The target is an antitoxin from Betaproteobacteria.

Target sequence: MKFSTDELMPFFEVRTGLSKHLDDVQAGEEIVITRHGKPVGALVSAEQLYRYRELERLITELTALLNATTTAVKPDNAQKSLLALTSEADTLLTKTRGSKP

Starting binder: MSRRERRRRLIEEVEYAAEEAEKILKEKKKEGGGRLRYMAKLLELIIEEVESDELAERLSKVFIRFLRIFVSL

Modelled complex:
């Protein structure tokens, strides 16, 4: 996930107006808190956090199913599609977590 | 229902879900609809070829749920 410059907010500004920022977050905004110009945390609604977690779970499950399917299909016909879809799923998972496999 | 008919229904469900997901992203002015449709096409080919009926069904169900959560972000 990339951070838009519009999402970045210095910690002092977050602290000063936290109630307002939480209202914005409930309305669908996401705020990336910076310290010394570096992203260190974020404000997201509890509902959005649950959606991020569910997305990760589903991508992980999809990847596991695709890996299990590798031994259950003919090599030529579906193997290219399996590899491509696994790559897409892994890209989305990496982008969501910011971590490597 | 025959195996072929079951697979066709799963493929139709995946395609429909991907079309809906793309529509939702477009309405929200978000990118990624083309990627989701590409992923759906790949999965449809896999569903057609996979030996296990259980795997075909689980793949389609998990992917459809993924689409629904993804577009809700």

All structures and binding effects described here are computed predictions, not laboratory measurements.

Q: For the binder variant L45->I + E49->A + V62->T, which way does predicted binding move?

A: Upward, and this becomes the running best. In the binder's third helix, T62 keeps valine's contacts with target E61, L62 and L65, and its hydroxyl adds a hydrogen bond to E61. In the second helix, I45 reaches target A78 as well as S81, while A49 only grazes A78, where glutamate rested. The hydrogen bond plausibly helps, but no swap is tested alone.

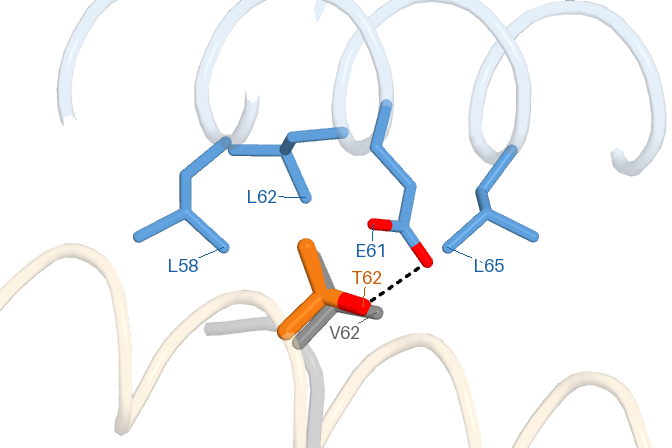
V62->T beside target L58, E61, L62 and L65, with the old side chain gray, the new one orange and target residues blue. These views use one predicted model apiece and draw its polar contacts as dashes; the text goes by what most predictions agree on, which may be fewer bonds.

Q: Does R35->K + L55->F + L73->I increase predicted binding, decrease it or leave it unchanged?

A: It is about unchanged, so the running best stays. K35 preserves the salt bridge to target E88, F55 settles against target L65 and A68, and the terminal I73 holds target R51 and Y52 while adding L55. Against this, contacts with target L92, T69 and A72 are lost, so gains and losses may cancel.

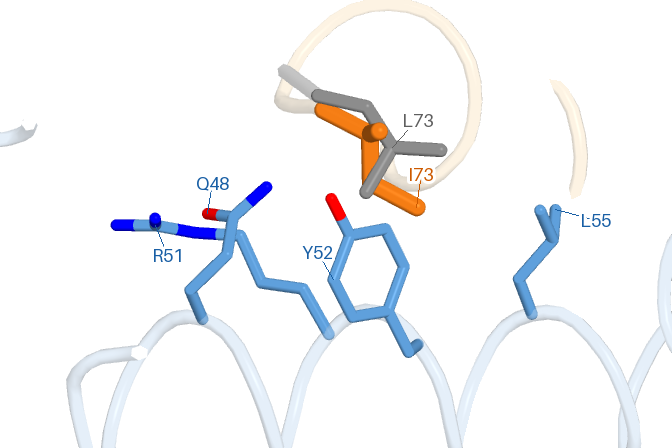
L73->I with target Q48, R51, Y52 and L55.

Q: Is modelled binding enhanced by L42->H + V50->T?

A: Yes, and both swaps carry forward. H42 gives up leucine's contact with target L85 but hydrogen-bonds to S81 and still rests on A84, so a polar ring seems to suit this spot. In the loop, T50 touches target T69 and V73 more lightly than valine does, while binder L55 and L59 gain contacts with target A68 and T69, respectively.

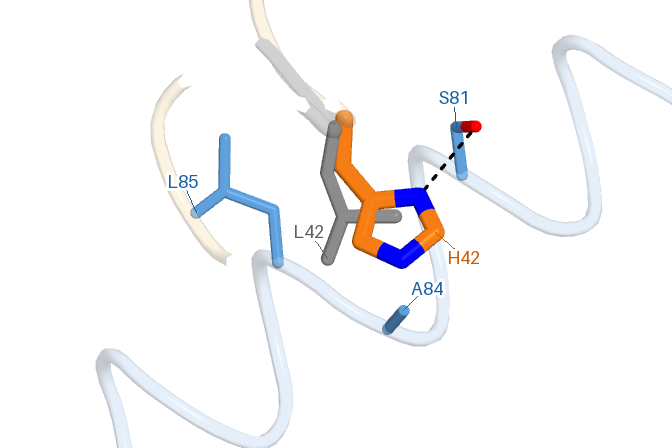
L42->H with target S81, A84 and L85.

Q: Is predicted binding lower or higher after R35->D + F63->D + R65->Q?

A: Much lower. D35 replaces the salt bridge to target E88 with two negative charges side by side. D63, like the phenylalanine before it, hardly meets the target, and Q65 still lies against target L58. Repulsion is a likely contributor, though losing hydrophobic bulk at 63 could also unsettle the binder's fold.

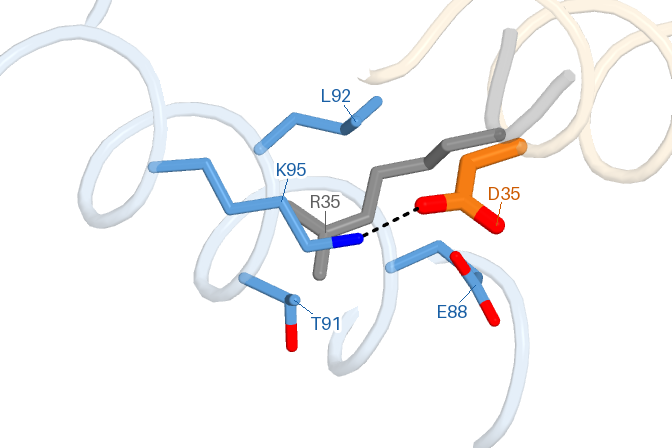
R35->D with target E88, T91, L92 and K95.

Q: In which direction does H42->V + I45->Q + F66->P shift predicted binding?

A: Sharply downward, and the binder can no longer be placed reliably. Valine cannot make histidine's hydrogen bond to target S81, and glutamine puts a polar group where I45 meets target A78. Proline removes the ring lying against target L55, I59 and L92, and may distort the third helix. Any of these could be responsible.

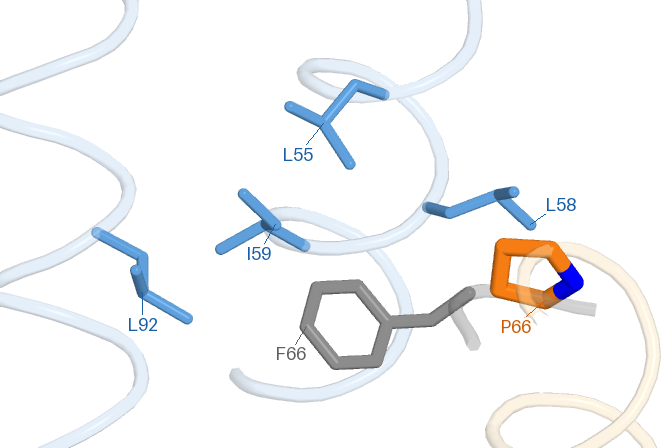
F66->P, overlaid on the earlier design's pose, with target L55, L58, I59 and L92.

Q: How would you classify R58->V + L73->Q: increased, decreased or unchanged predicted binding?

A: Greatly decreased. V58 still meets target L65, but Q73 only brushes target R51 and Y52, where leucine sits snugly. Binder T62 also loses its hydrogen bond to target E61. Since isoleucine appears tolerated at 73, that position probably prefers a hydrophobic side chain, although V58 may share the blame.

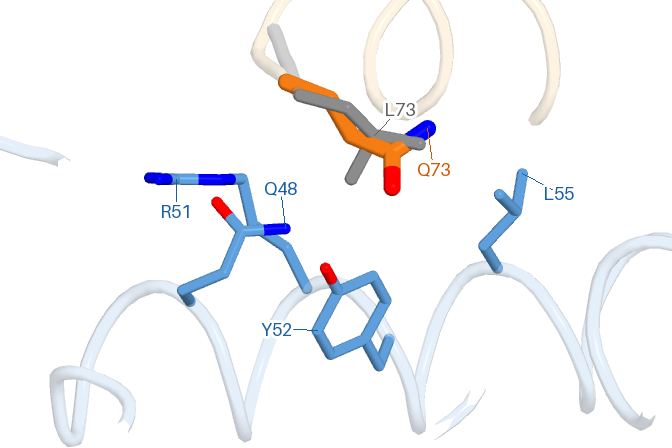
L73->Q with target Q48, R51, Y52 and L55.

Q: Does I46->E + A49->P + F66->I enhance computed binding?

A: No, it is greatly diminished. Binder I46 nestles against target L82 and L85, and glutamate loses both while bringing a charge up to target L66, probably at a high cost. P49 touches target V73 but may strain the end of the second helix. I66 keeps hydrophobic contacts, yet the hydrogen bond from binder T62 disappears.

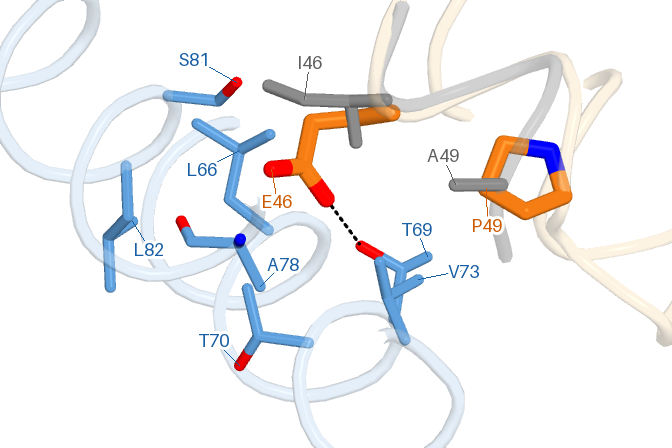
I46->E and A49->P with target L66, T69, V73, A78, S81 and L82.

Q: After E51->M + F63->L, is binding expected to be lower or higher?

A: Lower. In the loop, M51 makes a backbone hydrogen bond with target A72, which glutamate only skims, and position 63 remains marginal to the interface. Binder Y38 loses contact with target E88, though R35 presses closer to it. These contacts do not clearly explain the decline.

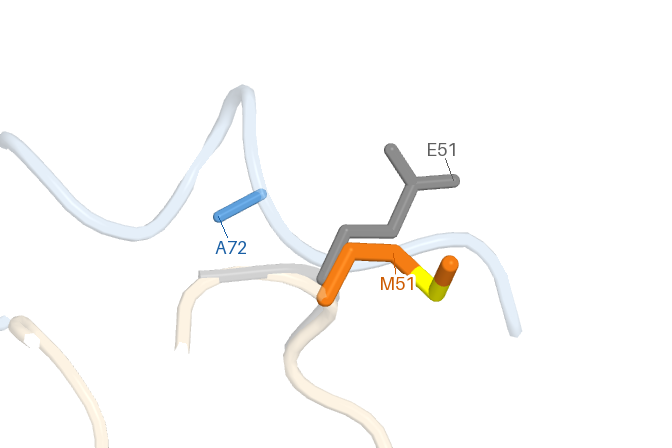
E51->M beside target A72.

Q: Which way does the I45->L + F70->H variant take modelled binding?

A: Downward. I45 lies against target A78 and S81, whereas leucine merely grazes S81. H70 likewise draws away from target L55, which phenylalanine covers. Both swaps loosen the fit, suggesting that branching matters at 45, or that a nonpolar ring matters at 70, or both.

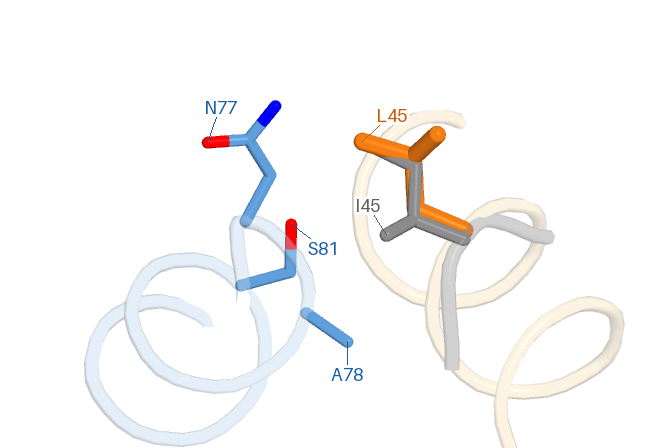
I45->L with target N77, A78 and S81.

Q: Is predicted binding increased, decreased or unchanged by F63->Y + F66->L?

A: Increased, giving a new running best. Binder L66 keeps target L55 and I59, adds L58 and releases L92, which binder F70 now picks up. The smaller side chain may let its neighbor settle more closely. Y63 still scarcely touches target L62, so any contribution from it is probably indirect.

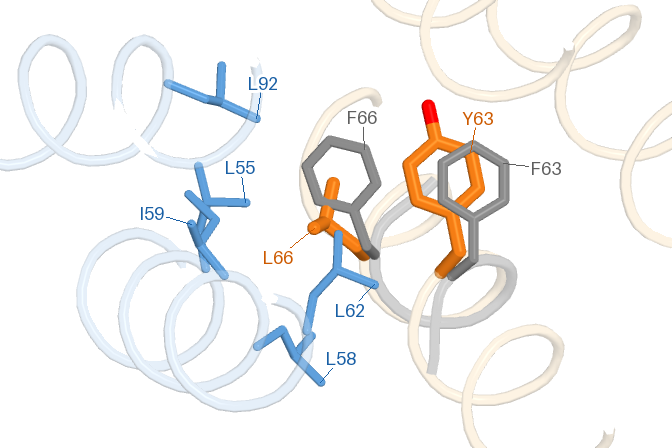
F66->L and F63->Y with target L55, L58, I59, L62 and L92.

Q: Is predicted binding enhanced by E51->L + Y63->V?

A: No, it is diminished. In the running best, binder E51 forms a salt bridge with target K74. Leucine keeps the backbone hydrogen bond to target A72 and lies along A72, V73 and K74, but cannot pair charges. V63 gains contact with target L62, while binder I69 loses target L58. The new hydrophobic contacts apparently fail to repay the losses.

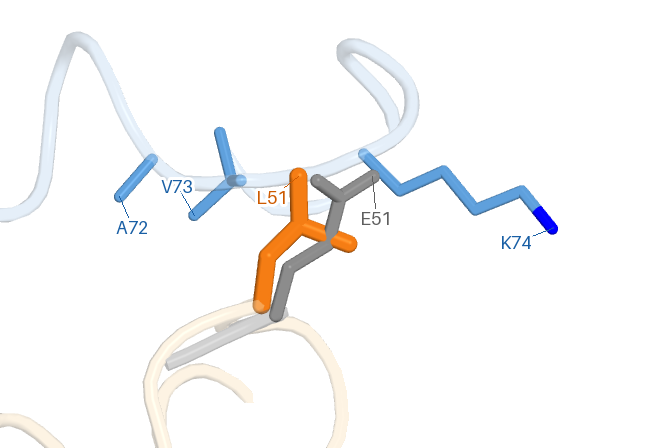
E51->L with target A72, V73 and K74.

Q: Does E44->M + A49->G + L66->F leave computed binding lower or higher?

A: Lower. Position 44 has no lasting target contact either way. Glycine removes the methyl group resting on target P75 and tends to weaken helices. F66 reclaims target L92 while binder F70 loses it, which supports the idea that rings at these positions compete, though it does not isolate the cause.

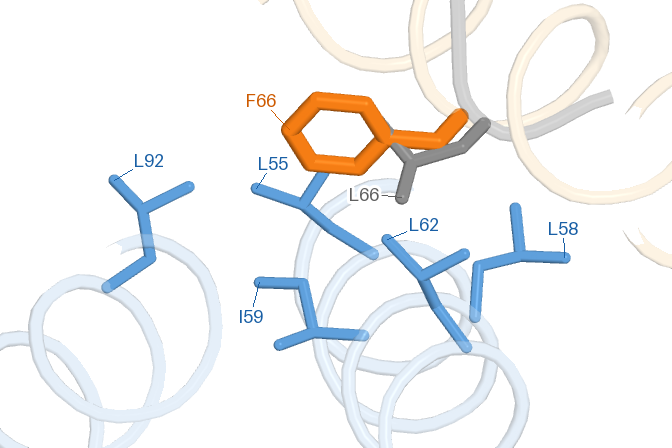
L66->F with target L55, L58, I59, L62 and L92.

Q: What direction does predicted binding take with L59->Y + I69->T?

A: It falls. Y59 retains target L65 and L66 and adds a hydrogen bond to target T69. However, the small, polar threonine at binder position 69 loses target R51 and L58, and binder E51 loses its salt bridge to target K74. An added hydrogen bond seemingly cannot make up for that.

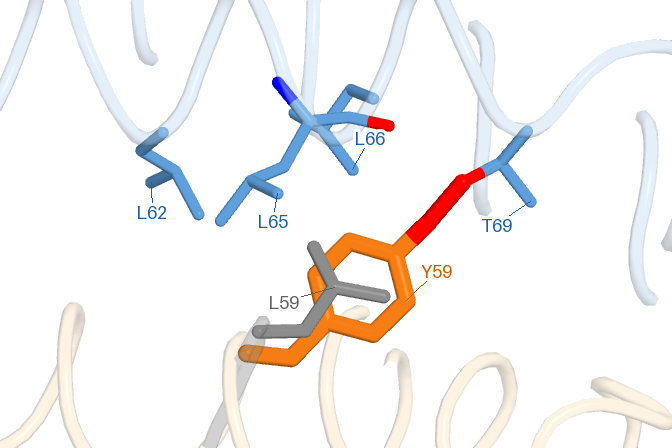
L59->Y with target L62, L65, L66 and T69.

Q: Would you class modelled binding after H42->T + T50->L as increased, decreased or unchanged?

A: Strongly decreased, with no dependable placement on the target. Threonine has a hydroxyl but may be too short to reproduce histidine's bond to target S81. Leucine adds bulk to the loop where T50 sits lightly by target T69, A72 and V73. Without a trustworthy structure, neither explanation can be confirmed.

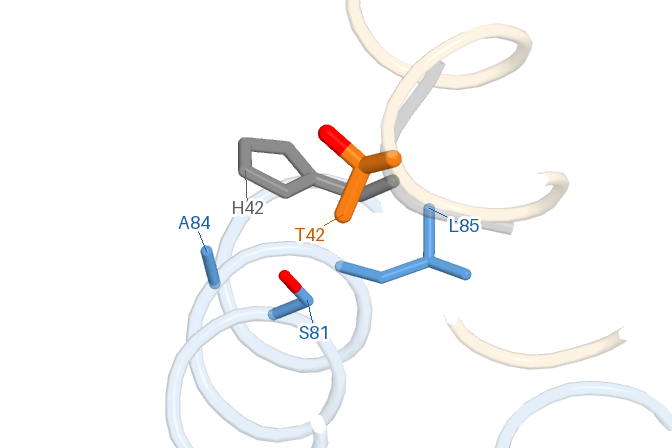
H42->T with target S81, A84 and L85.

Q: Does R35->P + I69->L enhance expected binding?

A: No, it diminishes it. Proline gives up the salt bridge to target E88 and makes no stable contact in its place. L69 meets the same target residues as isoleucine: R51, E54, L55 and L58. Position 35 is the likelier cause, consistent with lysine being tolerated there and the aspartate variant faring poorly.

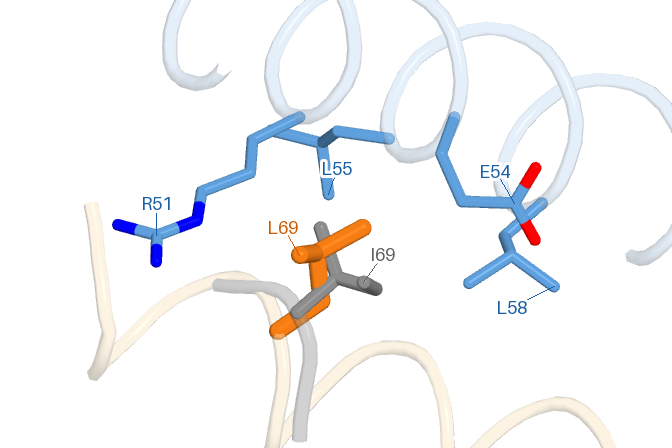
I69->L with target R51, E54, L55 and L58.

Q: Is predicted binding lower or higher with Y38->I + H42->F + R58->Y?

A: Far lower, and the binder's position becomes uncertain. Isoleucine removes the ring lying against target E88, phenylalanine cannot hydrogen-bond to target S81, and tyrosine replaces the flexible arginine beside target L65. Every variant that replaces H42 has fared badly, but each includes other swaps, and the original leucine does permit a bound structure.

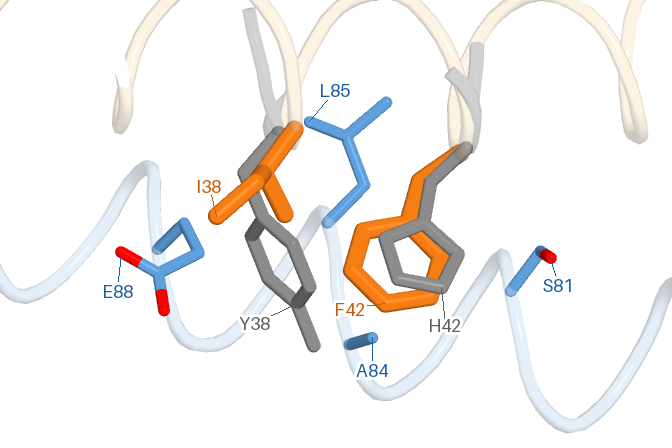
H42->F and Y38->I, overlaid on the earlier design's pose, with target S81, A84, L85 and E88.

The best design overall carries L42->H + L45->I + E49->A + V50->T + V62->T + F63->Y + F66->L. It is predicted to bind far better than the starting binder, with a confidently modelled interface.

Final binder: MSRRERRRRLIEEVEYAAEEAEKILKEKKKEGGGRLRYMAKHLEIIIEATESDELAERLSKTYIRLLRIFVSL

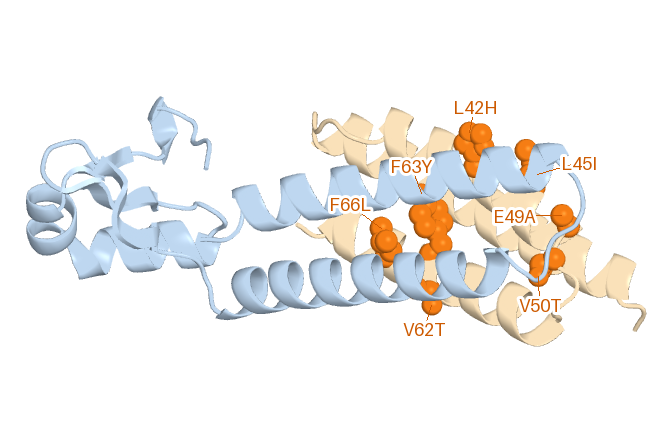
The whole final complex, with the target pale blue, the binder pale orange and side chains that differ from the start as orange spheres.

For this target, the predictions favor a hydrophobic face spread over two binder helices. Binder M39, L43 and I46 cover target L85, with I45 against A78 and S81. Binder L59 covers target L65 and L66, while binder L66, I69 and F70 gather around target L55, and a hydrophobic residue at 73 meets target R51 and Y52.

Around that face, they favor matched polar partners: a positive charge at 35 for target E88, histidine at 42 for target S81, glutamate at 51 for target K74, and threonine at 62 for target E61. Tyrosine at 63 accompanies the best result despite little target contact.

Because the swaps come in groups, the cautions are inferences. The predictions discourage acidic residues at 35 or 46, polar replacements at 69, 70 or 73, and proline or glycine at the helical positions tried. They also suggest that an extra contact is seldom worth disturbing a fit that is already there.